The target was the transcription termination/antitermination protein NusG from Clostridia.

Target sequence: MSEEAKWYVAHTYSGYEEKVKTDLEKTVKNRNLQDMILEVKYPTEEVVEIREDGKRKVTKRKTYPGYVMVKMFMNDKTWYVVRNTRGVTGFVGPGSKPIPLTDEEVTAMGVERIALKLDVAVGENVRITSGPFENFVGTVKALDPENQKVKLAVLMFGKENMLELDYIAVQKI

Starting antibody Fv, with heavy (HC) and light (LC) chains each numbered sequentially: VH: QVQLQQPGTELVKPGASVKLSCKASGYTFTYDFMHWVKQRPGQGLEWIGHIYTGDGNTNYNEKFKRMATLTVDKSSSTAYMQLSSLTSEDSAVYYCARDGPDDPFGIGYWGQGTSVTVSS VL: EIQMTQTTSSLSASLGDRVTISCRASQDLYGILNWYQQKPDGTVKLLIYYADNLESGVPSRFSGSGSGTDYSLTISNLEQEDIATYFCQQYFKDIFTFGGGTKLEIK

A model of the two together, with the target as the first chain:
Amino acid sequence: MSEEAKWYVAHTYSGYEEKVKTDLEKTVKNRNLQDMILEVKYPTEEVVEIREDGKRKVTKRKTYPGYVMVKMFMNDKTWYVVRNTRGVTGFVGPGSKPIPLTDEEVTAMGVERIALKLDVAVGENVRITSGPFENFVGTVKALDPENQKVKLAVLMFGKENMLELDYIAVQKI
Amino acid sequence: QVQLQQPGTELVKPGASVKLSCKASGYTFTYDFMHWVKQRPGQGLEWIGHIYTGDGNTNYNEKFKRMATLTVDKSSSTAYMQLSSLTSEDSAVYYCARDGPDDPFGIGYWGQGTSVTVSS
Amino acid sequence: EIQMTQTTSSLSASLGDRVTISCRASQDLYGILNWYQQKPDGTVKLLIYYADNLESGVPSRFSGSGSGTDYSLTISNLEQEDIATYFCQQYFKDIFTFGGGTKLEIK
Repeated sequence: MSEEAKWYVAHTYSGYEEKVKTDLEKTVKNRNLQDMILEVKYPTEEVVEIREDGKRKVTKRKTYPGYVMVKMFMNDKTWYVVRNTRGVTGFVGPGSKPIPLTDEEVTAMGVERIALKLDVAVGENVRITSGPFENFVGTVKALDPENQKVKLAVLMFGKENMLELDYIAVQKI
Repeated sequence: QVQLQQPGTELVKPGASVKLSCKASGYTFTYDFMHWVKQRPGQGLEWIGHIYTGDGNTNYNEKFKRMATLTVDKSSSTAYMQLSSLTSEDSAVYYCARDGPDDPFGIGYWGQGTSVTVSS
Repeated sequence: EIQMTQTTSSLSASLGDRVTISCRASQDLYGILNWYQQKPDGTVKLLIYYADNLESGVPSRFSGSGSGTDYSLTISNLEQEDIATYFCQQYFKDIFTFGGGTKLEIK
């Protein structure tokens, strides 16, 4: 039995992600497992399509088709509940042994916003961890703790550029 | 007020096929599994298979895989089961049934069944 | 394949009796065991899900118990309307399986 809840990845048949989420949530309620299986989700992204008539359509696409993420305490009971949900084929991990996601993986997959205290001051450096400027280093110019946003100056090709990013998209060096 | 309406009887000749209907009402048809269950006279319930009405994916009991075909028509909220190459052993009542509202492992709403008679 | 056994195929009892119907599985079900009532007219109803949860609208005289491979349905104050055949059912890896049924009659 794990001593803390972590995020695990369940493999599903493609197209079953919402049904698996819904059915697992019902099972959690029916078995009073809310303290053991805390959250079920699958990440999506917005996709813009230009139709033949020239109009734009915004749709959501599953970022990881065939996968559902579950925040849970791992033990034989919770393992079985997830594994036996219709459409679940197993947990992701070596030999189908469940391996929890790290905090960095959780953030990168978009399954949870980790409430971060960004312990940096104006003038300190952070590394950008996602988006088109991933792995760039920026100097903090402003902090907005209420909205969890940070303004950075980033040197790119000899020029300083100002960016505004979420706390989740940066990491103290 | 979930309701599943099935015709009462079907008469079929040996070797023929039959397509049984199950008209659903009182809920959003596309979010649940529809099950089919066989019961011969004086016998127990046998699960044939189910279909996810959202995408049409099916899963069958191996015993019935070669003779039963499950489909749905979303526009009419109707599930179908086609049984092929019928013999007298296929004379039975056939139920359609849907998952219960709060239980993904339970079959909570049942039709009244269609009595299929295969006469030689 | 999971085998589901209801060893008692027929049971007679008197009005007001406490009746217990048993169901045994060939392997651990982890509590995923349901009970159904089929009336003589063929009407089927889900009574109990997850071994011991009462379906909405089912009288409180019905109860379920058990774990692992052994499960029971109990009727604590038998009424005339309880004349029916009772089936257990399990789910494992996309397959649903019913027990053979127990026919309950009133003396």

All structures and binding changes were computed predictions, not laboratory measurements.

## Round 1

Applied to the starting design, HC phenylalanine 105 to tyrosine and LC phenylalanine 92 to aspartate favored predicted binding. In CDR-L3, Phe92 had rested against target Tyr80, whereas Asp92 hydrogen-bonded to it and formed a salt bridge with target Arg83. In CDR-H3, Tyr105 only grazed target Asn84 and Thr85, where phenylalanine had packed. An acid beside an arginine plausibly helped, although the changes were not separated. Both were kept, and this design became the reference, the best so far and the basis for the next round.

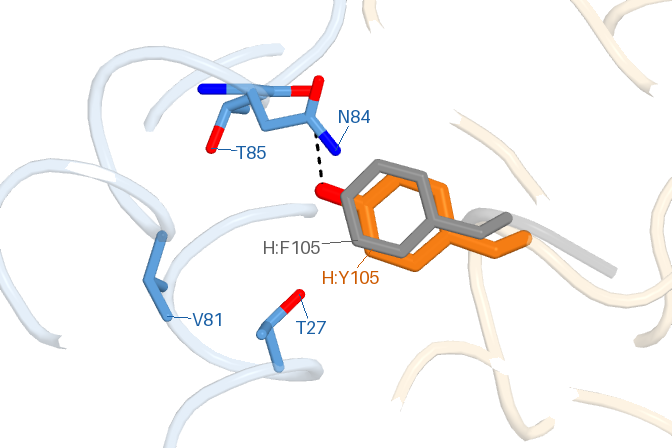
HC phenylalanine 105 to tyrosine, with the old side chain gray, the new one orange, and target Thr27, Val81, Asn84 and Thr85 blue. Dashes in these pictures mark polar contacts in a single prediction; the discussion ignores those that don't recur across predictions.

## Round 2

For HC tyrosine 31 to lysine with LC tyrosine 91 to glutamine, the predicted direction of binding was upward. LC Tyr91 had packed against target Asn84 and Arg86. Glutamine, whose amide can both donate and accept hydrogen bonds, bonded to the side chain and backbone of that asparagine. In CDR-H1, a marginal contact with target Lys19 became a hydrogen bond from the backbone of Lys31. Either could have contributed, and both changes entered the reference.

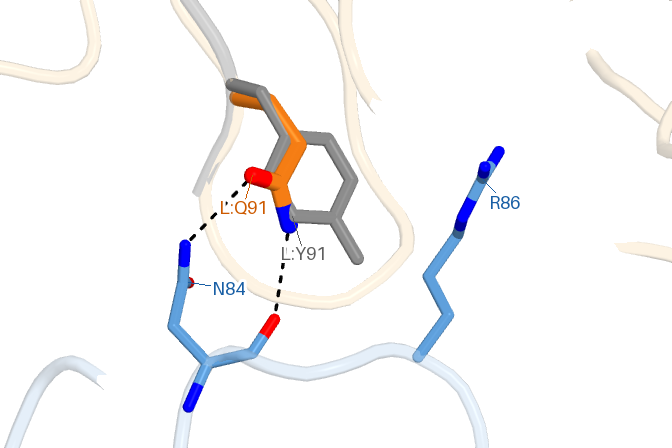
LC tyrosine 91 to glutamine, with target Asn84 and Arg86.

## Round 3

HC tyrosine 52 to phenylalanine and HC proline 104 to glutamine pushed predicted binding sharply downward. Pro104 in CDR-H3 had lain against target Asp23 and Lys26 while its backbone bonded to target Arg86. Glutamine kept only a faint contact with the lysine. In CDR-H2, Phe52 stayed on target Tyr16 but exchanged target Lys19 for Tyr13. Losing proline's rigidity or tyrosine's hydroxyl may have been costly, and the reference stood.

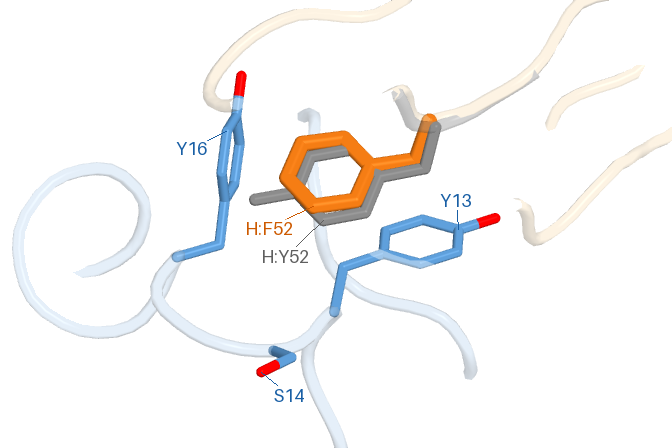
HC tyrosine 52 to phenylalanine, with target Tyr13, Ser14 and Tyr16 and the old binder laid onto the new pose.

## Round 4

The predicted effect of LC isoleucine 32 to alanine with LC phenylalanine 96 to tyrosine was essentially null. The short Ala32 in CDR-L1 nearly lost touch with target Tyr80, while Tyr96 in CDR-L3 replaced packing against target Arg86 with a hydrogen bond. The pose shifted, adding salt bridges from HC Asp55 to target Lys19 and from HC Asp103 to target Arg31. Gains and losses may have cancelled, and neither change was kept.

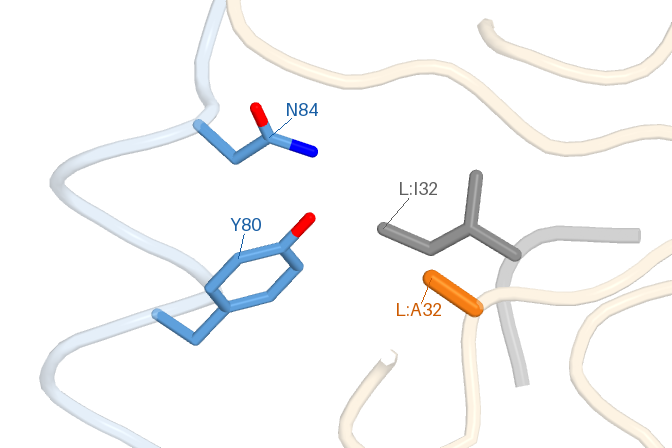
LC isoleucine 32 to alanine, with target Tyr80 and Asn84.

## Round 5

Under HC phenylalanine 33 to tyrosine and LC isoleucine 32 to valine, predicted affinity went down. HC Tyr33 packed against target Lys19 and Arg86 as phenylalanine had, and LC Val32 still met target Tyr80. The contacts did not explain the decline, and the reference was retained.

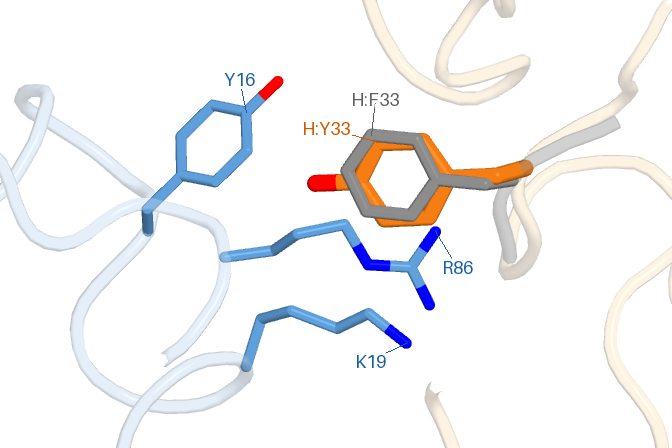
HC phenylalanine 33 to tyrosine, with target Tyr16, Lys19 and Arg86.

## Round 6

With LC aspartate 92 to leucine and LC lysine 93 to glutamine, modelled binding deteriorated greatly versus the reference. LC Asp92 had hydrogen-bonded to target Tyr80. LC Lys93 had lain against target Arg83, despite their like charges, and bonded through its backbone to target Asn84. The variant could not be placed reliably, so its contacts were unknown. Any relief of charge repulsion was apparently insufficient, and the pair was dropped.

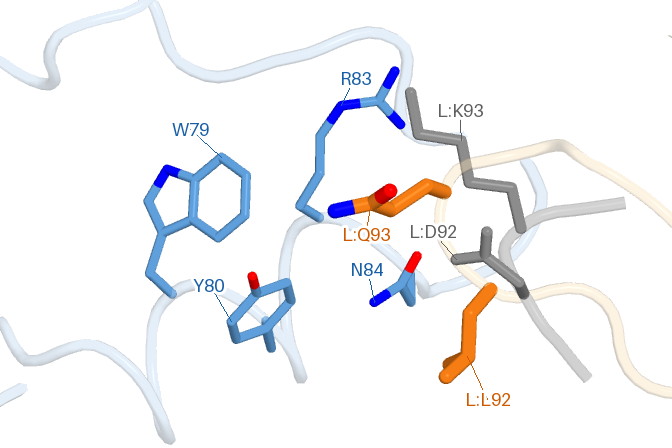
LC lysine 93 to glutamine and aspartate 92 to leucine, with target Trp79, Tyr80, Arg83 and Asn84.

## Round 7

Applied to the reference, HC tyrosine 52 to arginine and HC proline 104 to threonine strongly disfavored predicted binding. The tyrosine had packed against target Tyr16 and Lys19, and the proline against target Asp23 and Lys26. No trustworthy pose emerged to show what replaced these contacts. A positive charge near target Lys19 and a looser CDR-H3 were both possible causes. Neither change went forward.

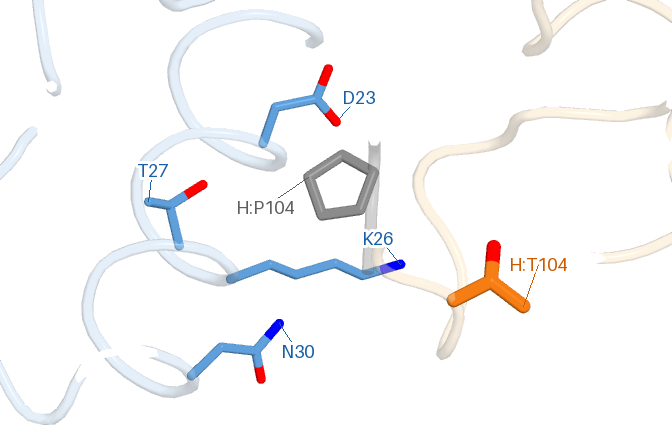
HC proline 104 to threonine, with target Asp23, Lys26, Thr27 and Asn30 and the variant laid onto the earlier design's pose.

## Round 8

For HC tyrosine 52 to phenylalanine with LC aspartate 94 to tyrosine, the computed direction of binding was steeply downward. LC Asp94 had only brushed target Arg86, whereas tyrosine packed against target Tyr13, Val88 and Thr89 and bonded to the valine's backbone. HC Phe52 kept target Tyr16 but lost Lys19. The added contacts thus gave no warning of so large a fall, and the pair was discarded.

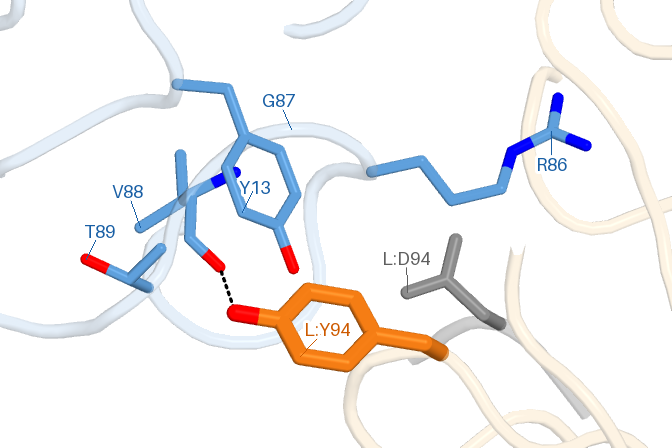
LC aspartate 94 to tyrosine, with target Tyr13, Arg86, Gly87, Val88 and Thr89.

## Round 9

HC histidine 50 to arginine and LC lysine 93 to threonine pushed expected binding downward. His50 in CDR-H2 had packed against target Arg86, while arginine hydrogen-bonded to target Tyr13 instead. LC Thr93 preserved the contacts with target Arg83 and Asn84. A positive side chain may have been a poor neighbor for target Arg86, but its effect was not isolated. The reference stayed.

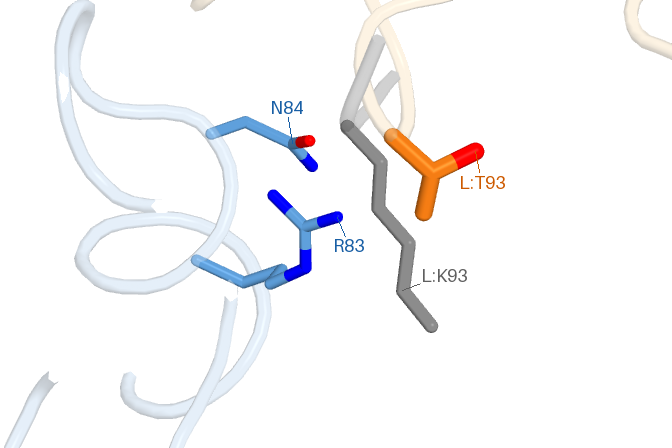
LC lysine 93 to threonine, with target Arg83 and Asn84 and the old binder laid onto the new pose.

## Round 10

The predicted effect of HC proline 104 to aspartate with LC aspartate 94 to threonine was highly unfavorable. HC Asp104 retained the backbone bond to target Arg86 but lost the packing against target Asp23 and Lys26. LC position 94 remained peripheral, skimming target Arg83 instead of Arg86. As in rounds 3 and 7, a large loss accompanied removal of the proline, suggesting that its ring helped shape the loop. Both changes were set aside.

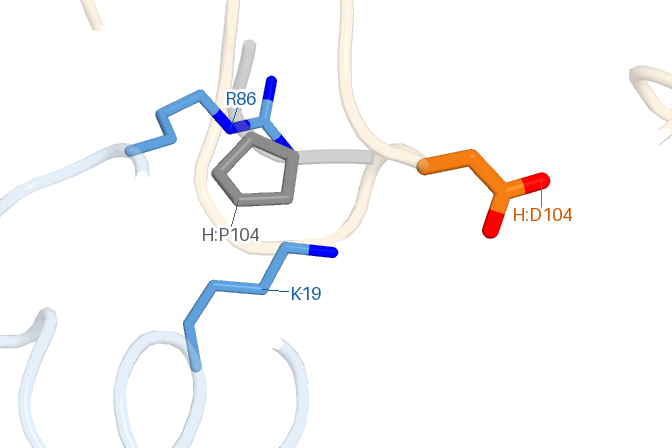
HC proline 104 to aspartate, with target Lys19 and Arg86 and the old binder laid onto the new pose.

## Round 11

Under LC leucine 29 to methionine and LC aspartate 92 to glutamine, modelled affinity went down. Position 29 in CDR-L1 lost its slight contact with target Tyr80, and LC Gln92 failed to reproduce aspartate's hydrogen bond to that residue. LC Lys93 also came away from target Arg83. Together with round 6, this hinted that a short acid suited LC position 92, and the reference was unchanged.

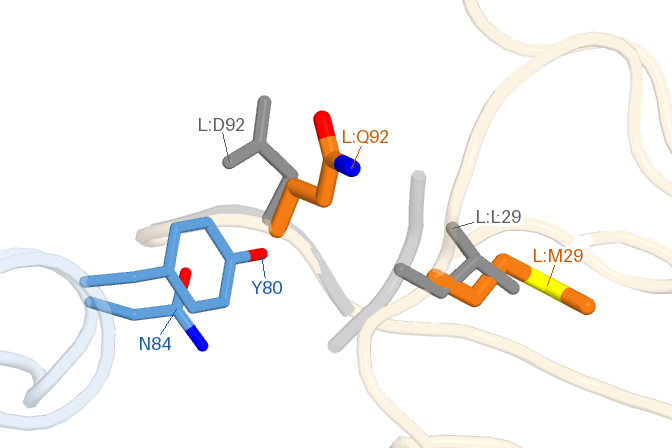
LC aspartate 92 to glutamine and leucine 29 to methionine, with target Tyr80 and Asn84.

## Round 12

With LC tyrosine 30 to alanine and LC phenylalanine 96 to threonine, predicted binding deteriorated severely. LC Tyr30 had covered target Lys77 and Tyr80 and bonded through its backbone to target Arg31. Alanine kept only the Tyr80 contact. LC Thr96 made no lasting contact where phenylalanine had met target Arg86. Removing both rings probably left the interface underfilled, and neither change was adopted.

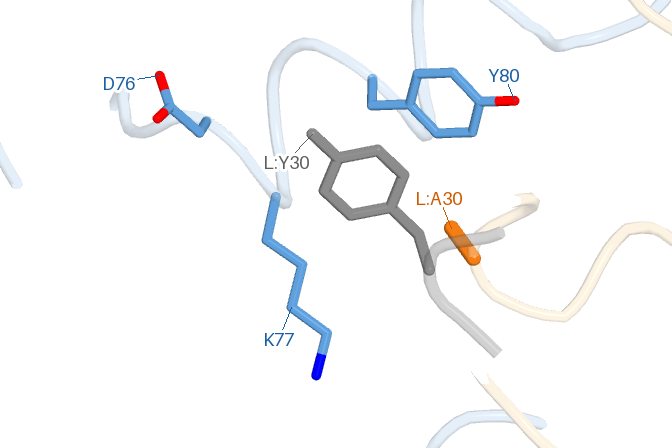
LC tyrosine 30 to alanine, with target Asp76, Lys77 and Tyr80.

## Round 13

Applied to the reference, HC tyrosine 52 to lysine and HC aspartate 102 to asparagine disfavored computed binding. HC Lys52 still met target Tyr16 but no longer Lys19, and HC Asn102 kept the backbone bond to target Asn30. Both changes made the binder more positive against a surface rich in basic residues, which may have hurt. They were not carried forward.

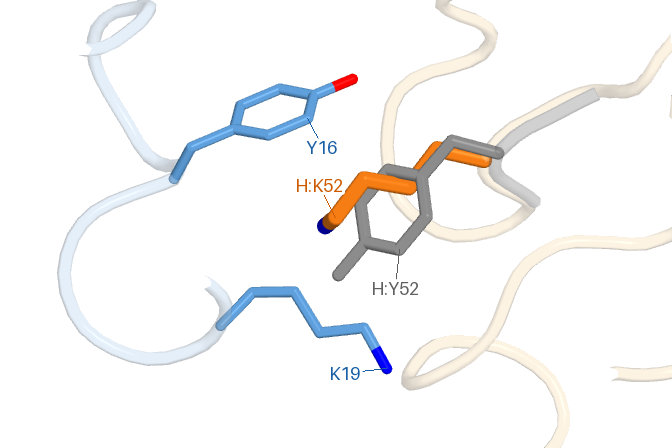
HC tyrosine 52 to lysine, with target Tyr16 and Lys19.

## Round 14

For HC proline 101 to tyrosine with LC asparagine 53 to aspartate, the predicted direction of binding was upward. The old residues had only grazed target Lys26 and Asn30, respectively. Tyr101 in CDR-H3 now packed against target Tyr16 and Lys19, with a backbone bond to the latter, and Asp53 in CDR-L2 formed a salt bridge with target Arg31. The backbones of HC Gly100 and Asp103 also gained bonds to target Arg86. Aromatic packing, charge pairing and a resettled loop could each have helped. Both changes joined the reference.

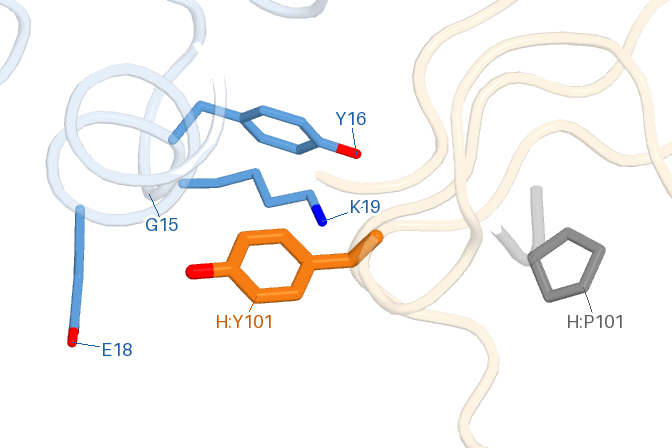
HC proline 101 to tyrosine, with target Gly15, Tyr16, Glu18 and Lys19 and the old binder laid onto the new pose.

## Round 15

LC lysine 93 to asparagine and LC aspartate 94 to asparagine moved predicted binding essentially nowhere. LC Asn93 lost target Trp79 but retained the contacts with target Arg83 and Asn84. LC Asn94 exchanged a salt bridge with target Arg83 for a hydrogen bond to the backbone of target Val88. LC Asp92 took over the bridge, perhaps compensating. The reference remained in place.

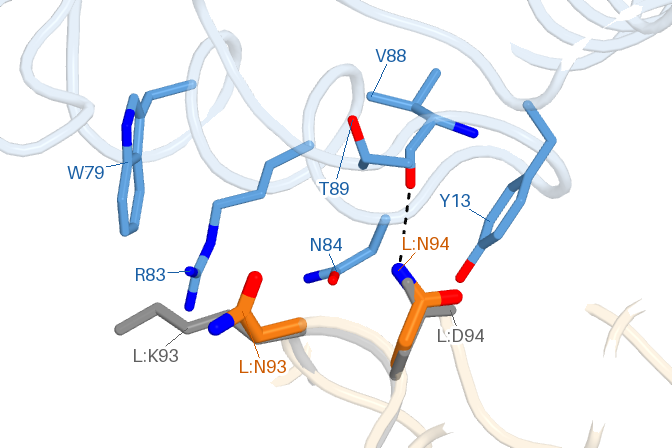
LC lysine 93 and aspartate 94 each to asparagine, with target Tyr13, Trp79, Arg83, Asn84, Val88 and Thr89.

## Round 16

The modelled effect of HC threonine 30 to asparagine with LC aspartate 94 to asparagine was about null. HC position 30 had no persistent target contact before or after. LC Asn94 again traded the bridge to target Arg83 for a bond to the backbone of target Val88, suggesting that this bridge was replaceable. Neither change was retained.

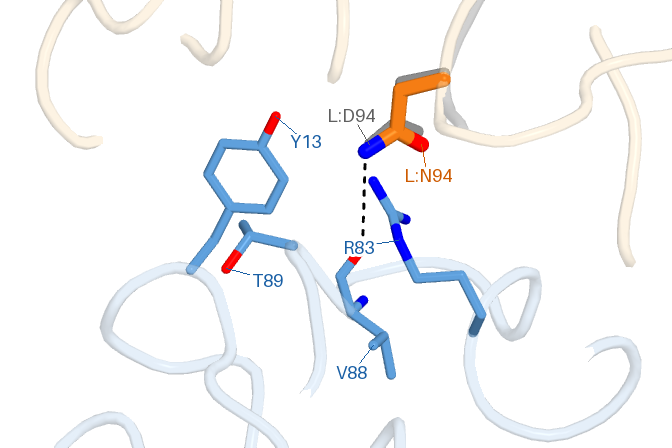
LC aspartate 94 to asparagine, with target Tyr13, Arg83, Val88 and Thr89.

## Round 17

Under HC tyrosine 52 to phenylalanine and LC tyrosine 30 to tryptophan, expected affinity went down. HC Phe52 still packed against target Tyr13 and Tyr16 but, lacking a hydroxyl, lost the bond to the backbone of target Ser14. The bulkier LC Trp30 kept target Lys77 and Tyr80 but lost Asp76. Either loss might have mattered, and the reference stood.

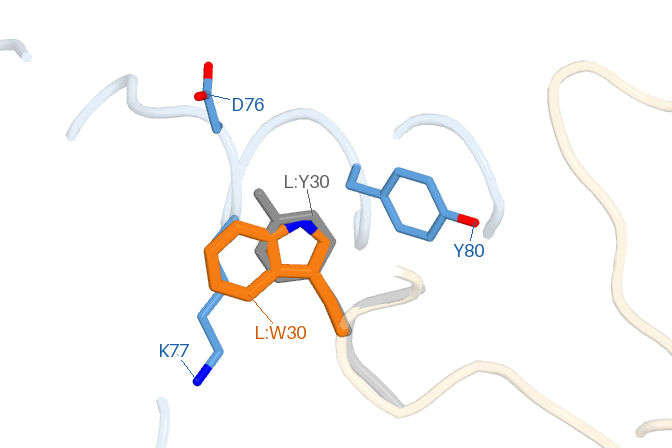
LC tyrosine 30 to tryptophan, with target Asp76, Lys77 and Tyr80.

## The resulting design

The best design came from round 14, with a confidently modelled interface and predicted binding far better than at the start. It carried HC Lys31, Tyr101 and Tyr105 and LC Asp53, Gln91 and Asp92.

Final sequence: VH: QVQLQQPGTELVKPGASVKLSCKASGYTFTKDFMHWVKQRPGQGLEWIGHIYTGDGNTNYNEKFKRMATLTVDKSSSTAYMQLSSLTSEDSAVYYCARDGYDDPYGIGYWGQGTSVTVSS VL: EIQMTQTTSSLSASLGDRVTISCRASQDLYGILNWYQQKPDGTVKLLIYYADDLESGVPSRFSGSGSGTDYSLTISNLEQEDIATYFCQQQDKDIFTFGGGTKLEIK

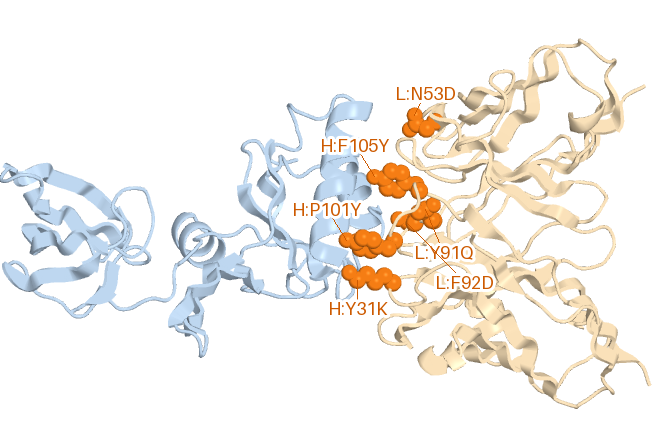
The whole final complex, with the target pale blue, the binder pale orange and the side chains that differ from the start as orange spheres.

## What the predictions favored

The predictions favored acids facing the target's arginines: LC Asp52 and Asp53 at target Arg31, HC Asp99 at target Arg86, and LC Asp92 or Asp94 near target Arg83. LC Asp92 also engaged target Tyr80 and Asn84, while LC positions 93 and 94 tolerated asparagine. The backbone of HC Gly100, Asp103 and Pro104 further held target Arg86.

They also favored aromatic packing around the target's tyrosines. HC Phe33, Tyr52 and Tyr101 covered the patch formed by target Tyr13 and Tyr16, and LC Tyr30, supported by LC Ile32, covered target Tyr80.

Because changes came in pairs, preferences at single positions remained inferences. Still, every variant that replaced HC Tyr52, HC Pro104, LC Tyr30 or LC Asp92 was predicted to bind less well. The predictions therefore favored preserving those residues, avoiding positive charge at HC positions 50 and 52, and keeping an aromatic ring at LC position 96.